Redesigning an antibody Fv against a DUF1810 domain-containing protein

The binder covers a surface of helices and loops on a DUF1810 domain-containing protein. A loop of glycines and serines runs into a helix carrying glutamine and arginine, and the site also takes in several aromatic side chains and a helical stretch near the N-terminus.

Target sequence: MDDPFDLERFVQAQAGAYDRALAELRAGEKRSHWMWFVFPQVAGLGSSTMAQRYAISGLSEARAYLAHPVLGPRLRACVDAILDIEGRSAHEVFGAPDDLKLRSSLTLFAQASDEPRFTAALARYFGGEEDPRTLARLRDA

Starting Fv: VH: QITLKESGPTLVKPTQTLTLTCTVSGFSLTSNNVHWIRQPPGKALEWLGVILWDGDTKYNAAFMSRLTITKDNSKNQVVLTMNNMDPVDTATYYCARPGPYIGALAYWGQGTLVTVSS VL: DIQMTQSPSSLSASVGDRVTITCKASQDIMIFLAWYQQKPGKAPKLLIYDASNRLTGVPDRFSGSGYGTDFTFTISSLQPEDIATYFCQQDLSDEFTFGQGTKLEIK

Co-folded model of the target and the binder:
């Protein structure tokens, strides 16, 4: 068992929640509690136990997350789903403060990958502006 | 090794203010949340509140009007203050913290019995 | 806030019996449920986290299952040292809530 970042914590959290999360995103409205482990953020941004538990430690973990045979495809499917939504802002889809968590998560994975979907989602929902708090955390790491 | 230890008075008179100190070792209060829980004799566990690593607090609504949790990160101390004690507040008081990547309370102090009587 | 309802409140069983304790949450807590054992005069001891994950050193006879609102704790073959009160607890939020407890006695 070769899981140095304990990515299994995400797999377990998503096992009963992922299908619902994807369906809500495809419908254009988040309605249930899955943000922490479906669109994870870099460590140091949230204070709650859930935010700490599902925080990504840095770029090495984010790259491992994207390479993971379950988690990588799921994140890409969720990002593709929000790219397909028409006529809604991040706030209308996610509400506060989850809209800001989306920006932070997209920034993290845009820094971990050259894939155009992450920067496309930042452009679509945030005018292309990355989250400065995430960039600062990654620079300090 | 991670430890938590509750200290303070074991006898308090009605209407007095209770102050309990949780002294911690083996971890930093700047990266870990600490909870207070109590248990009246022979009864269920009651969650009182938490102080988060960043200093934010959350309290059980039933106690929030008379409960304050503070900490001193440099002294490794978390302090529970509960005003206007009543005999029904007689209980064993615990401090506890979650495990790493485990939201549940993996580490508990031994507890301290506080009796409230005239 | 999230209410946790345990049943039964007390239970008597013989050594070797299979024991089942249930816990219901007032709202969806996904997997974020823990089970504790508390022996008389002692602090609670965490046995199971995330509904089904046994802590290292916890005997195999203890198990948990469930998702959402309905959770089960099982002792597959009751031992004399299992006399204790058992509590469930949700940790979906930092505002924790505990079940009322189940007092387990050996016949």

All structures and binding effects described here come from computation, not experiment. Binder residues carry the prefix H: (heavy chain) or L: (light chain), target residues have no prefix, and numbering is sequential along each chain. Each trial is compared with the parent sequence, the best design up to that point.

Trial 1 makes the substitution H:P98V in CDR-H3, where the proline has no lasting contact with the target. The predicted consequence is roughly preserved binding, and the parent sequence stays. Valine rests against T49, but the hydrogen bond from H:N33 to T49 disappears, so gain and loss may cancel.

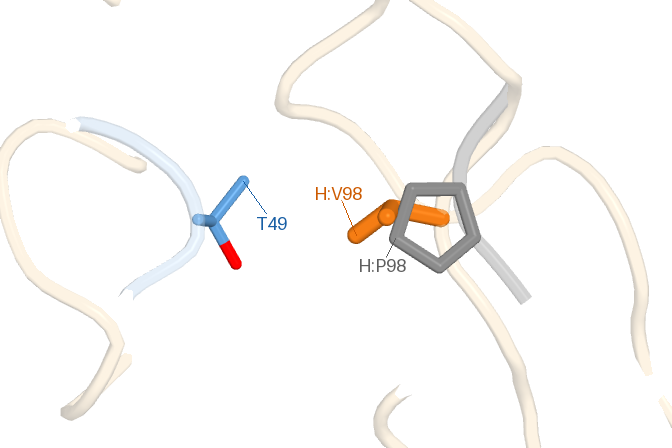
H:P98V beside T49, with the old side chain in gray, the new one in orange and the target in blue. Only one of the repeated predictions is pictured each time, with dashes for its possible hydrogen bonds; the description keeps to bonds found in a majority of the models.

Trial 2 pairs H:W53R in CDR-H2 with L:L55H in CDR-L2. The tryptophan lies against S47 and Q52 and hydrogen-bonds to the S47 backbone, while the leucine makes no regular contact. The pair gives a far worse predicted binder, with no reliably modelled complex. Losing the broad indole ring is a plausible cause, although the two substitutions are not separated.

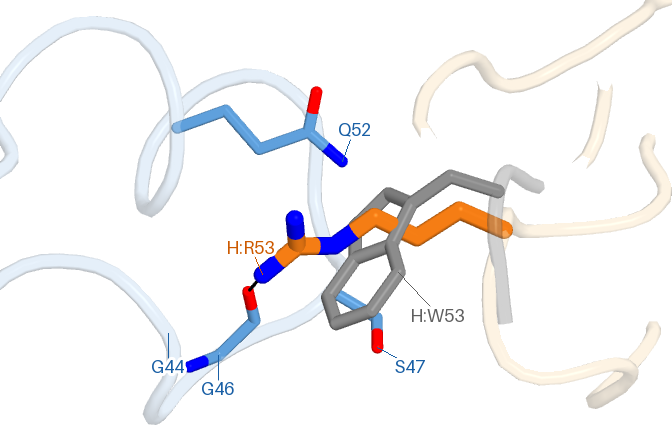
H:W53R with target residues G44, G46, S47 and Q52.

Trial 3 combines H:L52Y in CDR-H2, where leucine touches S47, with L:Y49W, at a framework position without steady contact. With both in place, the parent sequence is expected to be outperformed, and both are carried forward. H:Y52 spans S47 and S48, whereas L:W49 only grazes R53. Nearby, H:P98 now meets T49, H:N33 loses its bond to T49, and H:D54 stops packing against S47. The larger ring may cover the serine loop better, but this trial cannot divide the credit.

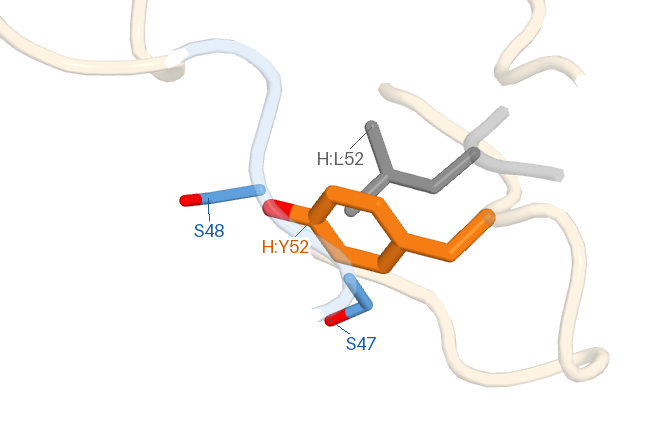
H:L52Y with target residues S47 and S48.

Trial 4 introduces L:F32Y in CDR-L1, where phenylalanine sits among F37, M50 and Y54. The computed consequence is weakened binding. Tyrosine keeps M50 and Y54, reaches R53 and hydrogen-bonds to Y54, but it leaves F37, and H:P98 parts from T49. Accommodating a hydroxyl probably shifts the ring within this largely hydrophobic patch.

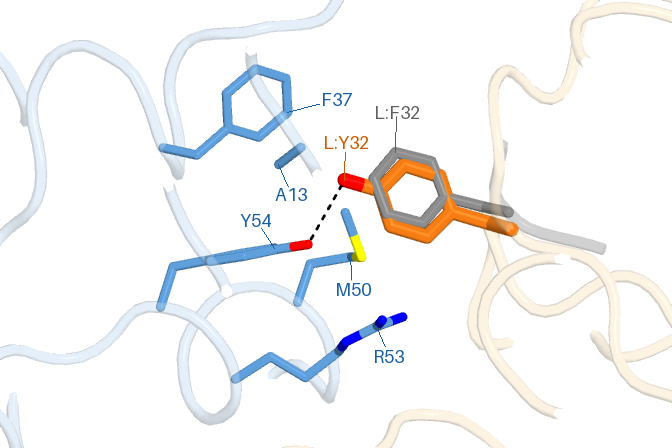
L:F32Y among target residues F37, M50, R53 and Y54.

Trial 5 joins H:Y52K, which removes the ring covering S47 and S48, to H:G103R, at a CDR-H3 glycine that skims T49 and R53. The prediction is a much worse binder that cannot be placed with confidence. Either the lost ring or a bulky positive charge near R53 could be responsible.

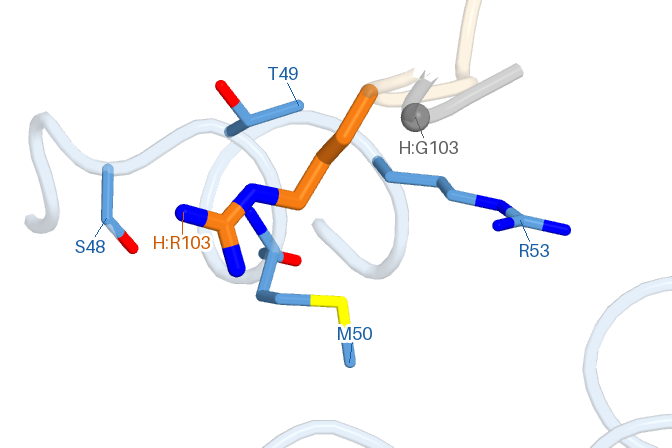
H:G103R laid onto the earlier design's pose, near S48, T49, M50 and R53.

Trial 6 tests H:N33H in CDR-H1 together with H:Y52T. The asparagine now hydrogen-bonds to Q52 and the S47 backbone, and the tyrosine covers S47 and S48. If these substitutions go ahead, the parent sequence is predicted to remain the better binder. Histidine keeps the backbone bond and presses against S48, T49 and Q52, but makes no bond to Q52. Threonine reaches only S47, H:D54 gains a bond to S47, and H:P98 loses T49. The new contacts apparently do not repay those given up.

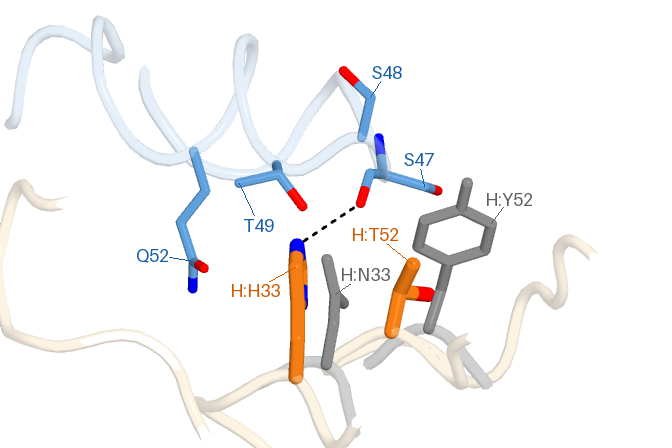
H:N33H and H:Y52T with target residues S47, S48, T49 and Q52.

Trial 7 makes L:I31S in CDR-L1, where isoleucine just brushes Q12 and A13. The predicted consequence is greatly weakened binding, with no dependable pose. Such light contacts do not explain the loss; perhaps isoleucine supports the shape of its own loop.

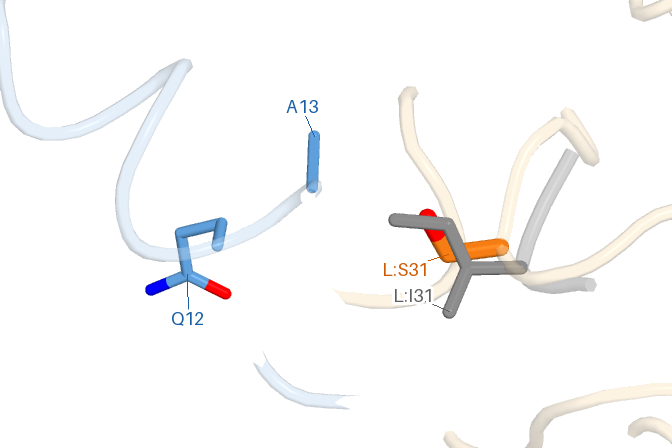
L:I31S with target residues Q12 and A13.

Trial 8 changes the neighboring methionine, which leans on target H33, through L:M30L. The result is a far worse predicted binder whose placement is uncertain. Both side chains are hydrophobic, so the likely difficulty is shape: leucine is branched and shorter.

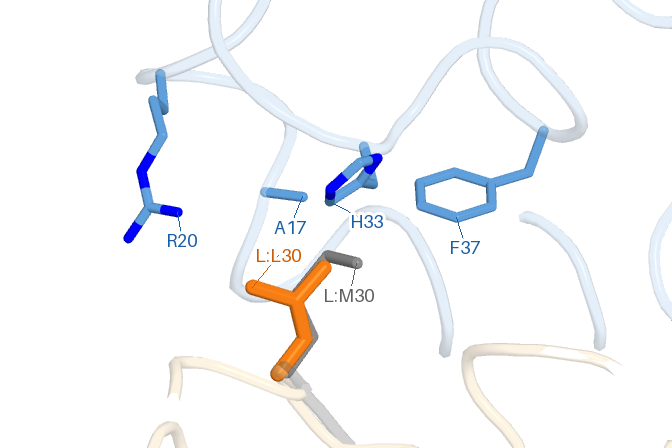
L:M30L laid onto the earlier design's pose, near A17, R20, H33 and F37.

Trial 9 pairs L:D28S in CDR-L1 with L:F96R in CDR-L3. The aspartate forms a salt bridge with R20, and the phenylalanine has no persistent target contact. With these changes, the parent sequence is expected to be much the better binder, and the variant yields no trustworthy complex. Serine cannot pair charges with R20, and arginine may disturb packing between the antibody chains. Either could matter.

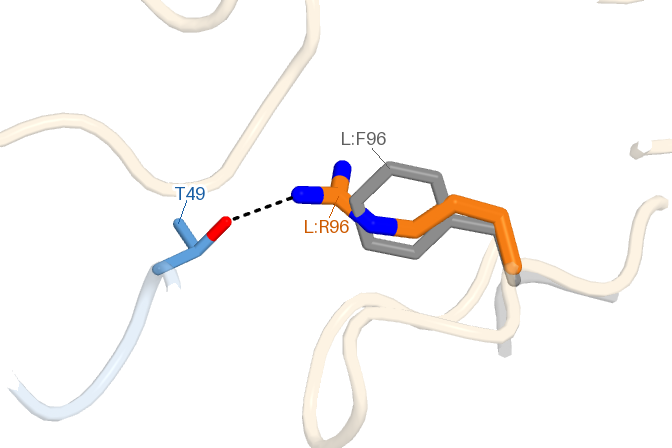
L:F96R with target residue T49.

Trial 10 introduces H:P100K at a CDR-H3 position that does not steadily touch the target. The computed consequence is strengthened binding, and the lysine joins the parent sequence. It makes no steady contact either, so contacts do not explain the gain. Replacing proline may let the loop settle more favorably.

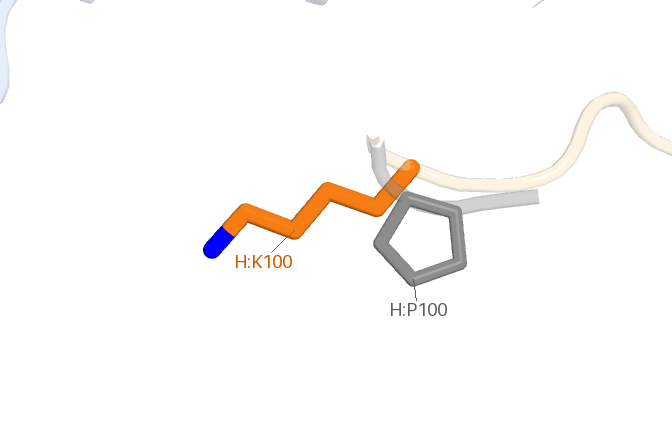
H:P100K, with no target residue close enough to be drawn.

Trial 11 makes H:Y52L, returning the residue over S47 and S48 to its starting identity. This gives a far worse predicted binder, without a reliable pose. Because L:W49 remains, the trial isolates the tyrosine. Leucine allows a modelled complex in the starting Fv, but the present background appears to depend on the ring's wider coverage.

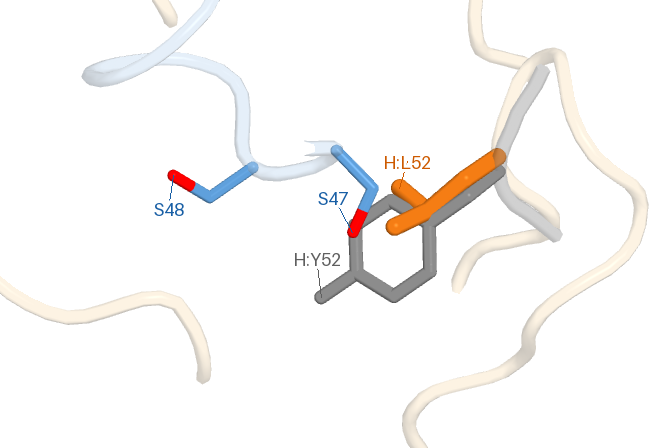
H:Y52L laid onto the earlier design's pose, beside S47 and S48.

Trial 12 combines H:K100W, at the lysine without steady contacts, with L:L92I in CDR-L3, where leucine fits against H33 and W36. If both go ahead, the parent sequence is predicted to bind far better, and the variant's position is unresolved. Branching nearer the backbone may spoil the fit to the two rings, or tryptophan may crowd CDR-H3.

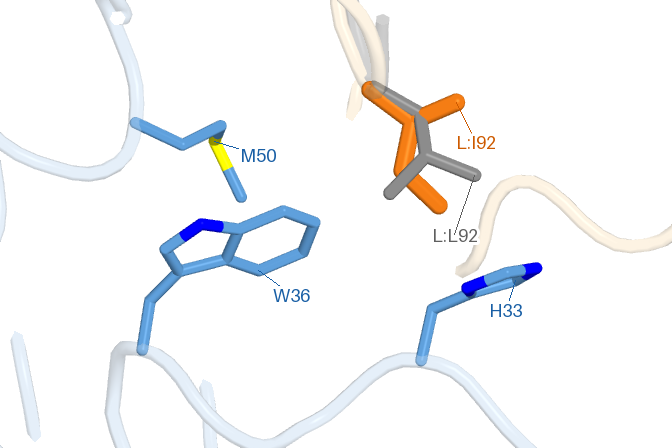
L:L92I laid onto the earlier design's pose, near H33, W36 and M50.

Trial 13 applies L:F32I to the ring lodged among F37, M50 and Y54. The predicted consequence is sharply weakened binding, with no convincing pose. Taken with the tyrosine result, this suggests that the patch prefers a side chain that is both flat and nonpolar.

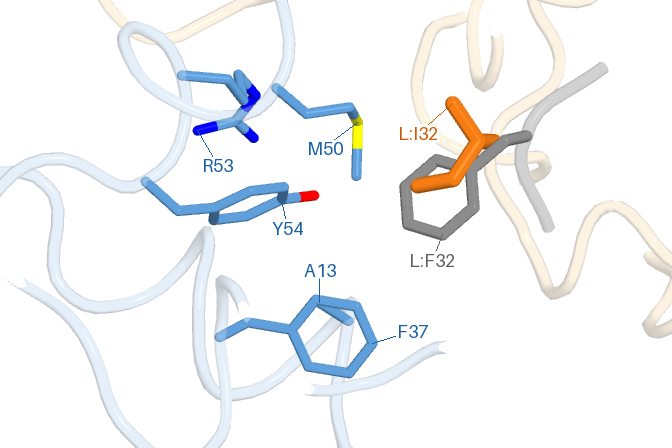
L:F32I among target residues F37, M50, R53 and Y54.

Trial 14 tests L:M30H at the methionine resting on target H33. The outcome is a worse predicted binder. Histidine hydrogen-bonds to the H33 backbone, but H:W53 loses contact with G46 and L:N53 loses its bond to Q12. Fitting the rigid ring may displace the Fv enough to cost contacts elsewhere.

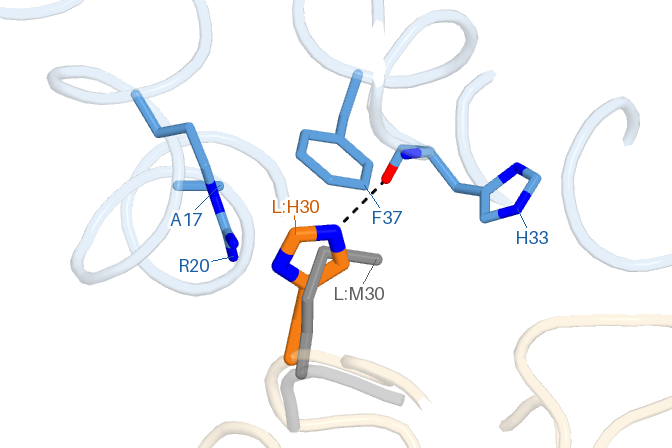
L:M30H with target residues A17, R20, H33 and F37.

Trial 15 joins L:D28W to L:M30L, changing the residues that pair with R20 and touch H33, respectively. With both made, the parent sequence is expected to be the better binder by a wide margin, and no reliable complex emerges. L:M30L alone already causes a large loss, so the cost of removing the salt bridge remains unknown.

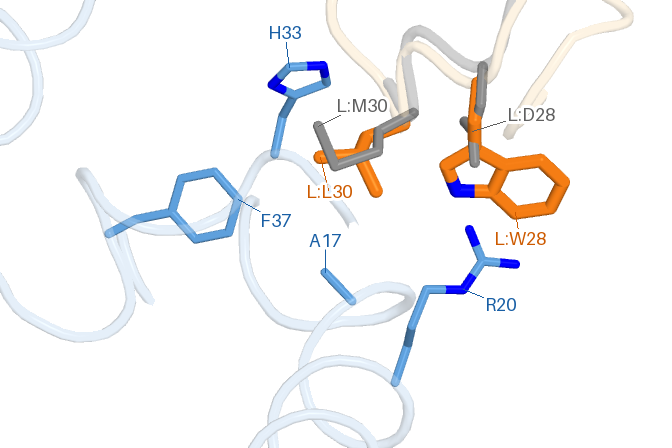
L:M30L and L:D28W with target residues A17, R20, H33 and F37.

Trial 16 tests L:M30Q, again at the methionine against target H33. The computed consequence is strengthened binding, and glutamine enters the parent sequence. Like histidine, it hydrogen-bonds to the H33 backbone, but it does so without losses elsewhere. It probably succeeds by keeping a slender, flexible stem like that of methionine, which leucine and histidine lack, while adding a polar tip.

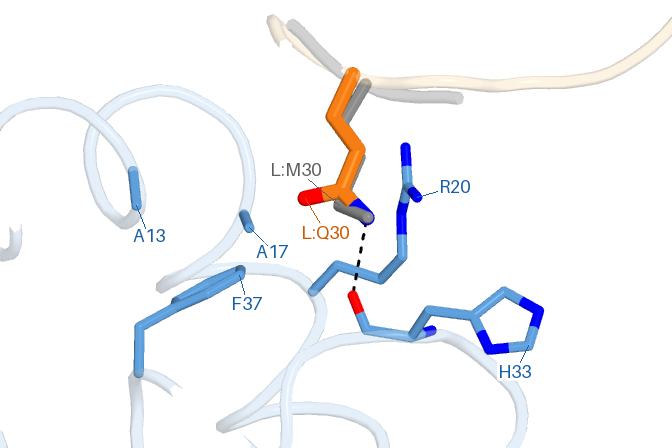
L:M30Q with target residues A13, A17, R20, H33 and F37.

Trial 17 repeats H:P98V, now that the proline lies against T49. The prediction is essentially no change in binding, so proline stays. Valine touches the same threonine, suggesting that either small nonpolar residue serves.

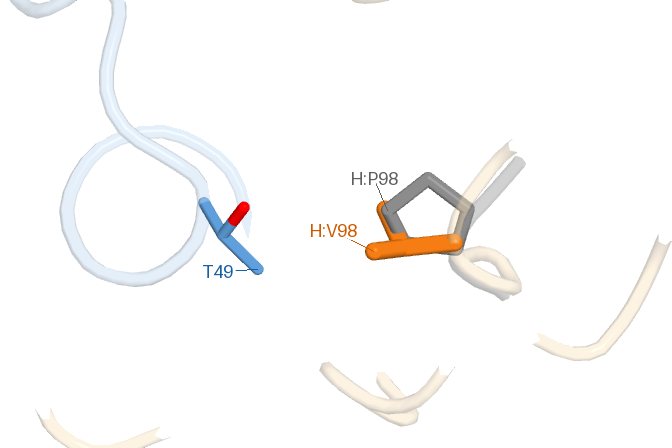
H:P98V with target residue T49.

The best design is that of trial 16, carrying H:L52Y, H:P100K, L:M30Q and L:Y49W. It is predicted to bind far better than the starting Fv, and its interface is modelled with confidence.

Final Fv: VH: QITLKESGPTLVKPTQTLTLTCTVSGFSLTSNNVHWIRQPPGKALEWLGVIYWDGDTKYNAAFMSRLTITKDNSKNQVVLTMNNMDPVDTATYYCARPGKYIGALAYWGQGTLVTVSS VL: DIQMTQSPSSLSASVGDRVTITCKASQDIQIFLAWYQQKPGKAPKLLIWDASNRLTGVPDRFSGSGYGTDFTFTISSLQPEDIATYFCQQDLSDEFTFGQGTKLEIK

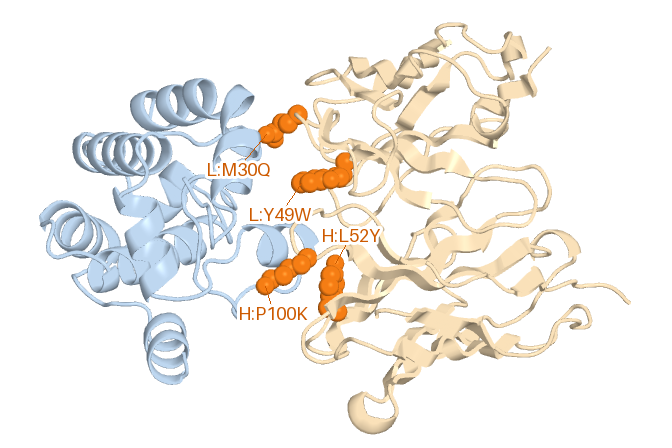
The final complex, with the target in pale blue, the binder in pale orange and side chains that differ from the start as orange spheres.

The predictions favor aromatic cover for the target's glycine and serine loop, with tyrosine at H:52 and, less certainly, tryptophan at H:53. In CDR-L1 they favor phenylalanine at L:32 against F37, M50 and Y54, isoleucine over serine at L:31, and a flexible glutamine at L:30 reaching the H33 backbone. Lysine is preferred to proline at H:100, H:98 accepts proline or valine, and the separate value of L:W49 is unknown.

Around these positions, the modelled interface keeps salt bridges from L:D28 to R20 and L:D50 to R53, hydrogen bonds from H:N33 to Q52, L:D94 to T49 and the CDR-H3 backbone to R53, and L:L92 against H33 and W36, although none of these is tested alone. The predictions argue against removing the ring at H:52, placing leucine or histidine at L:30, and giving L:32 a hydroxyl or an aliphatic side chain. On this surface, they favor a new hydrogen bond when the surrounding contacts survive it.